A valine on a helix lined with arginines lay at the heart of the site on the target, a tyrosine-type recombinase/integrase from Corynebacterium diphtheriae. Nothing here was measured: every structure and every effect on binding was predicted.

Target sequence: MPRPPLEPGTFGEITVRKTPSGSHLASARYRDADCVTRRVTATGKTSAEAKRRLRNKLVDRPIYTAQMPFATLVDAWEKHLETYDETRRQSLANYKRVMRNHIVPRIGNRPIWTLNAGVVEDMLNEIYADSPGNYGNAFTVMSDVSRFILRRGLGVDLMAGSKRRKEMRKKAVRSLTADELVRLRGNVRRWQERPITNQPLLDVVDVLMSTGARIGEVLALRWEDVDFAKNTVHISATQVFIKGEGIVYQPISKGSKDLLYPLTPTAVQMLRRRLRQRNGEWVFGSRGGETMISRANLNRAWRVARGDNFGWVSWKVFRQSVATIVKNADSLDAASKLLGHSGVSVTKKHYVESTPELVPDVTAVLEMFSTNKRHTDG

Starting minibinder, 67 residues: MELTYDTEEERRTVEATQALLIRIGRKRGWSDAQIAAAVERFRAAVHETGERDHLSAVVLMIGAITQ

The binder's third helix lay against that valine, Val182, and nearby nonpolar target residues, while the preceding loop paired acidic side chains with target arginines. Each mutant was made from the running best, initially this starting design, and compared with it.

In the R12Y+E48R mutant, the binder's predicted hold on the target was stronger. On the first helix, Arg12 had only grazed target Lys373, whereas Tyr12 rested against Asn372. On the second, Glu48 had formed a salt bridge with target Arg183; Arg48 paired with Asp179 instead, despite the like charge of Arg183 nearby. Either mutation could have supplied the gain, and both were carried forward.

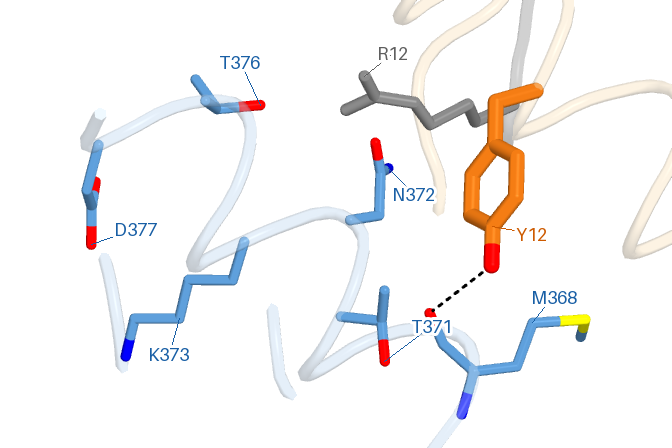
R12Y near target Asn372 and Lys373, with the old side chain gray, the new one orange and target residues blue. Only one of the repeated predictions is pictured each time, with dashes for its possible hydrogen bonds; the text counts only contacts that most of the models share.

With I24V+D53Y applied, predicted binding fell sharply, and no reliable pose emerged. Ile24, on the first helix, had merely brushed target Leu332, but Asp53 in the loop had formed a salt bridge with target Arg185. Tyrosine cannot supply that charge, which may explain the loss.

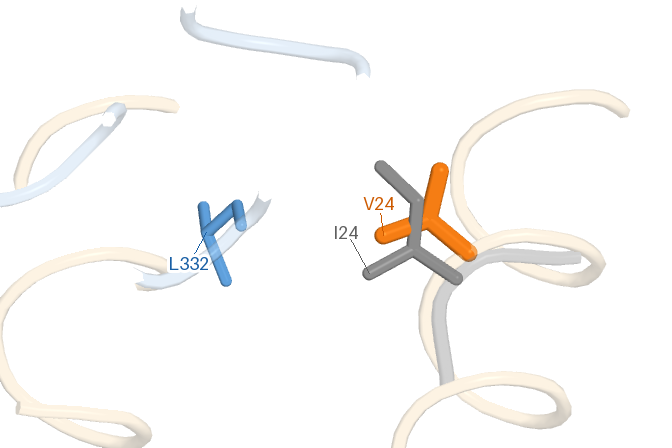
I24V laid onto the earlier design's pose, beside target Leu332.

The binder with K27R+I65L was expected to bind about as avidly as the running best, and was set aside. Neither side chain at first-helix position 27 kept steady contact with the target. On the third helix, Leu65 lay against target Leu332 as Ile65 had, suggesting that either nonpolar shape served.

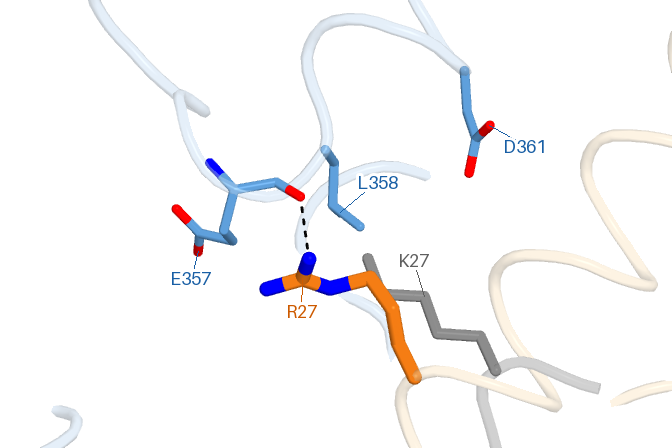
K27R with target Glu357, Leu358 and Asp361.

When L55Y+I62A was introduced into the third helix, the computed verdict was severe impairment. Leu55 had nestled against target Arg185, Met209 and Thr266; in a shifted pose, the larger Tyr55 exchanged Thr266 for Asp206. Ile62 had covered a mostly nonpolar target patch including Ile325, Ala329 and Leu339, which Ala62 scarcely reached. Crowding at one position, lost packing at the other, or both could have been responsible.

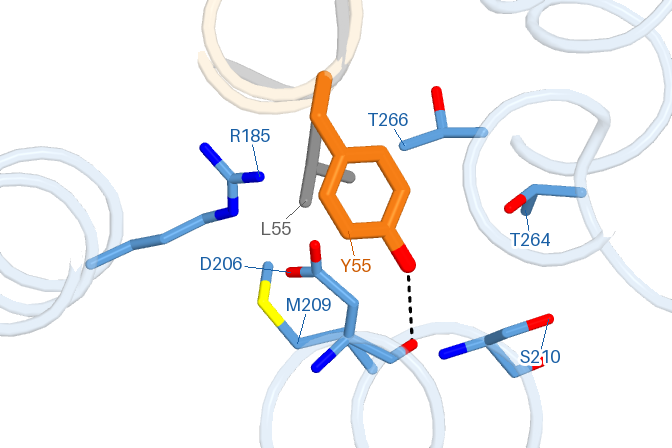
L55Y, with the old binder laid onto the new pose, among target Arg185, Asp206, Met209 and Thr266.

The L20Y+S56W mutant was predicted to be a greatly impaired binder and could not be placed with confidence. Leu20, on the first helix, had touched target Val365, and Ser56, on the third, had sat against Val182. Both replacements added bulk, so a lack of room was plausible.

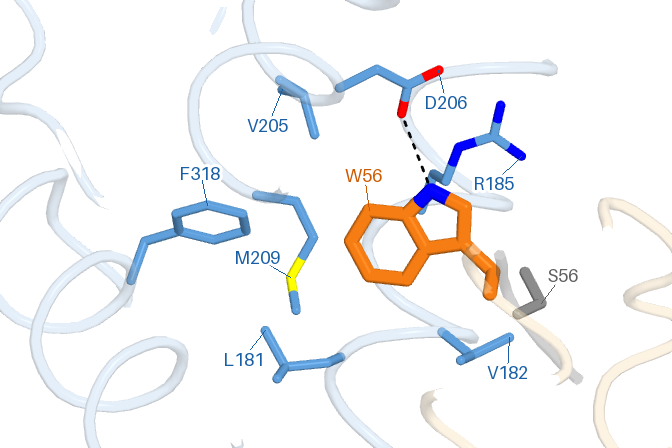
S56W with target Leu181, Val182, Arg185 and Met209.

For K27V+L55H, the modelled binding verdict was strongly unfavorable. Position 27 still had no lasting contact. His55 hydrogen-bonded to target Asp206 and Thr264 but lost leucine's contact with Arg185, and the pose moved, bringing binder Val59 against target Leu181. The new hydrogen bonds apparently did not make up for leucine's nonpolar fit.

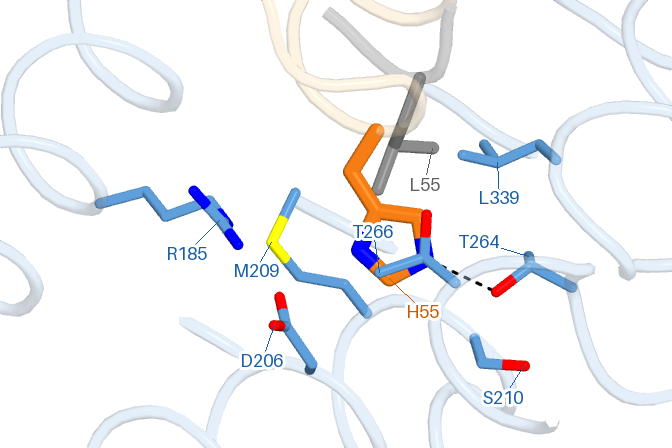
L55H among target Arg185, Asp206, Met209 and Thr264.

In the Y12T+L60V mutant, the predicted hold was far weaker, with no dependable pose. Tyr12 had leaned on target Asn372, and third-helix Leu60 on Val182. Threonine and valine are shorter and branch near the backbone, which suits helices poorly, so reach or helix stability may have suffered.

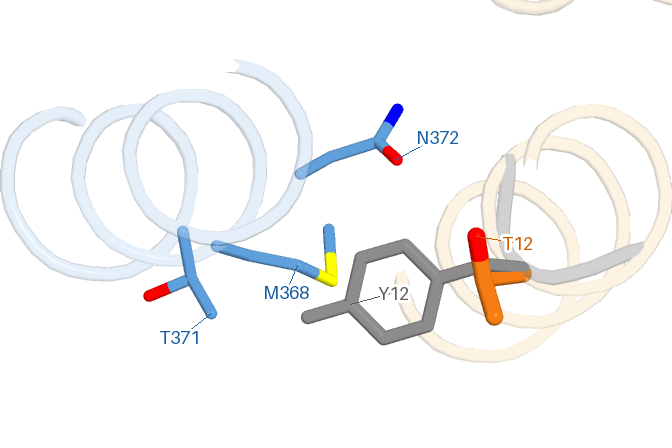
Y12T laid onto the earlier design's pose, near target Met368, Thr371 and Asn372.

With E2T+H54E applied, computed binding went down. Position 2, near the binder's amino terminus, had no stable contact before or after. His54, on the third helix, had skimmed target Pro265, Thr266 and Phe369; Glu54 settled against Pro265 as the pose shifted. A negative charge may have suited this uncharged patch poorly, though the contacts gave no clear explanation.

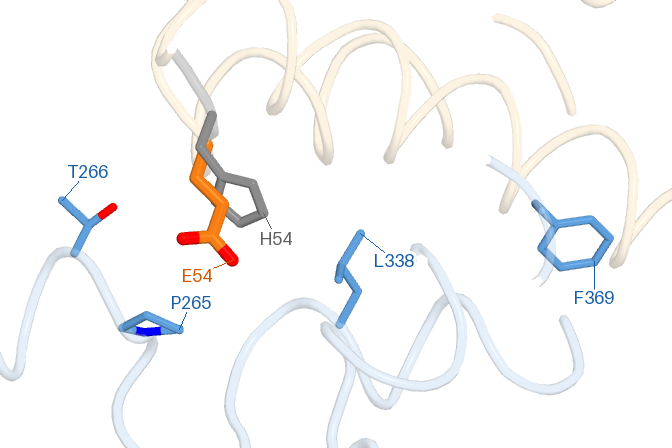
H54E beside target Pro265, Thr266 and Phe369.

The binder with Y12L+V59A was expected to bind far less avidly than the running best. Leu12 preserved the contact with target Asn372. On the third helix, however, Ala59 hardly reached target Ala178 and Val182, where Val59 had fitted closely. The pose changed and binder Leu55 left Arg185, suggesting that valine's bulk had helped seat the helix.

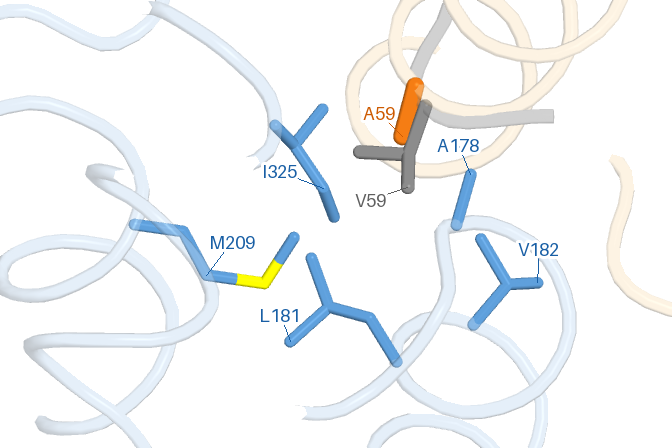
V59A with target Ala178, Leu181 and Val182.

When E9D+E51S was introduced, the predicted verdict was a large impairment, without a trustworthy pose. Glu9, on the first helix, had no steady partner, but loop residue Glu51 had lain across target Val182 and Gly186 and formed salt bridges with Arg189 and Arg190. Serine lacks both the length and the charge, making it the likelier cause.

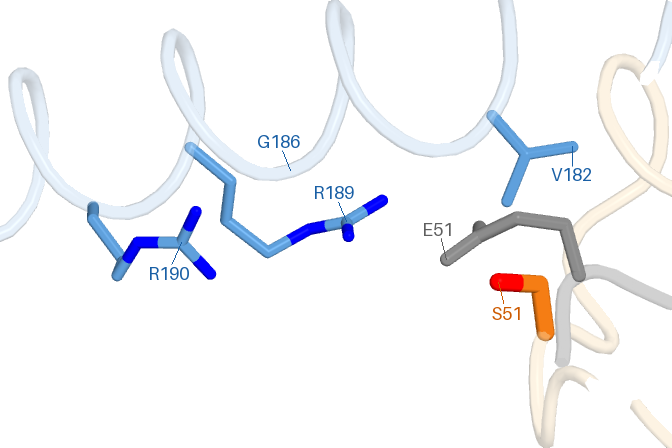
E51S with target Val182, Gly186, Arg189 and Arg190.

The R48N+V59D mutant was computed to be a much poorer binder, and its placement was uncertain. Asparagine could not keep the salt bridge from Arg48 to target Asp179, while Asp59 put a charge where valine had met target Ala178 and Val182. Burying an unpaired charge is costly, although either mutation could have contributed.

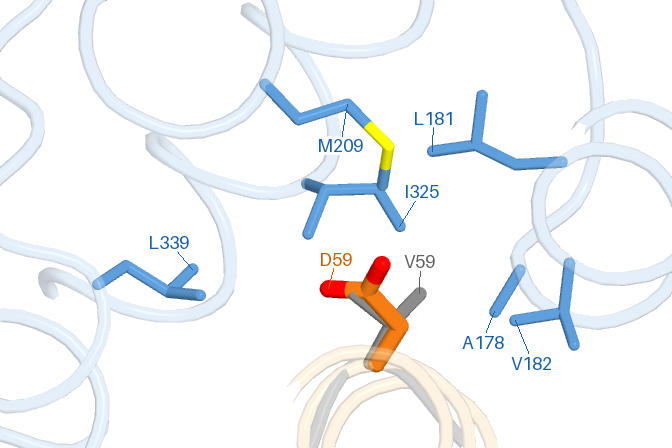
V59D laid onto the earlier design's pose, near target Ala178, Val182 and Ile325.

For E51D+S56T, the predicted binding verdict was heavily unfavorable. Thr56 stayed against target Val182. The shorter Asp51 paired with target Arg185 and Arg189, giving up Arg190, Val182 and Gly186. As the pose shifted, binder Thr49 lost target Asp179 and binder Leu55 lost Arg185. Charge alone may not have sufficed at position 51, though threonine's extra methyl could also have mattered.

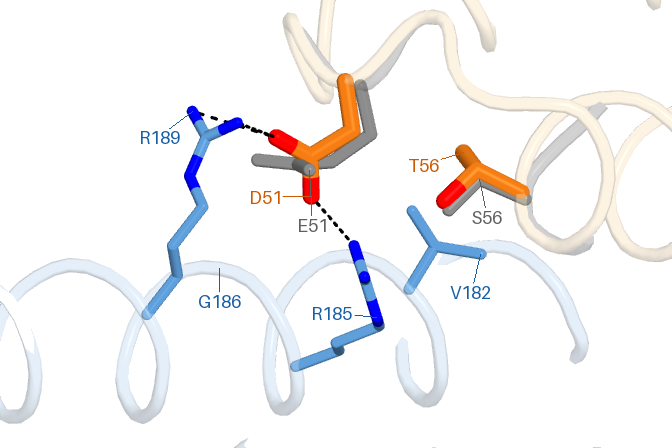
E51D+S56T, with the old binder laid onto the new pose, near target Val182, Arg185 and Arg189.

In the A45S+V58T mutant, the modelled hold was stronger. On the second helix, Ala45 had only brushed target Asp179, whereas Ser45 hydrogen-bonded to it; binder Leu60 also regained a contact with Asp179 that had disappeared with R12Y+E48R. On the third helix, Thr58 rested against target Leu339 as the similarly shaped Val58 had. The hydrogen bond was a plausible source of the gain, but neither mutation was tested alone. Both were kept.

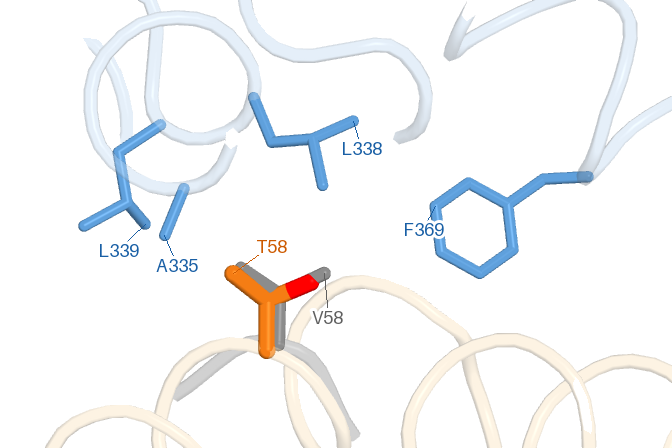
V58T with target Ala335, Leu338, Leu339 and Phe369.

The best design overall was therefore R12Y+A45S+E48R+V58T, which had a confidently modelled interface and was predicted to bind far better than the start.

Final sequence: MELTYDTEEERYTVEATQALLIRIGRKRGWSDAQIAAAVERFRASVHRTGERDHLSATVLMIGAITQ

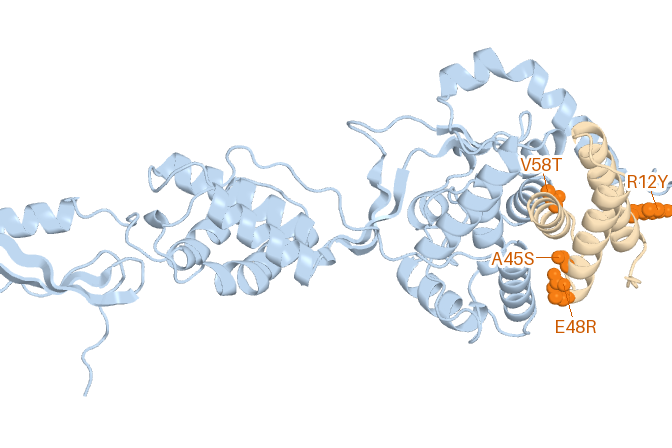
The final complex, with the target pale blue, the binder pale orange and side chains that differ from the start as orange spheres.

The predictions favored a closely fitted third helix: Leu55 against target Met209, Val59 and Leu60 against Val182, and Ile62 on the patch around Ile325. Around this nonpolar core, they favored acidic Glu51 and Asp53 facing the target's arginines, Ser45 and Arg48 offering a hydrogen bond and a positive charge to Asp179, and Tyr12 beside Asn372. Binder position 58 accepted threonine, and position 65 either isoleucine or leucine. Because mutations came in pairs, individual preferences remained inferences. Within that limit, the predictions argued against shrinking or charging the core, placing rings at position 55, enlarging Ser56, making position 54 acidic, and shortening or neutralizing the loop's acids.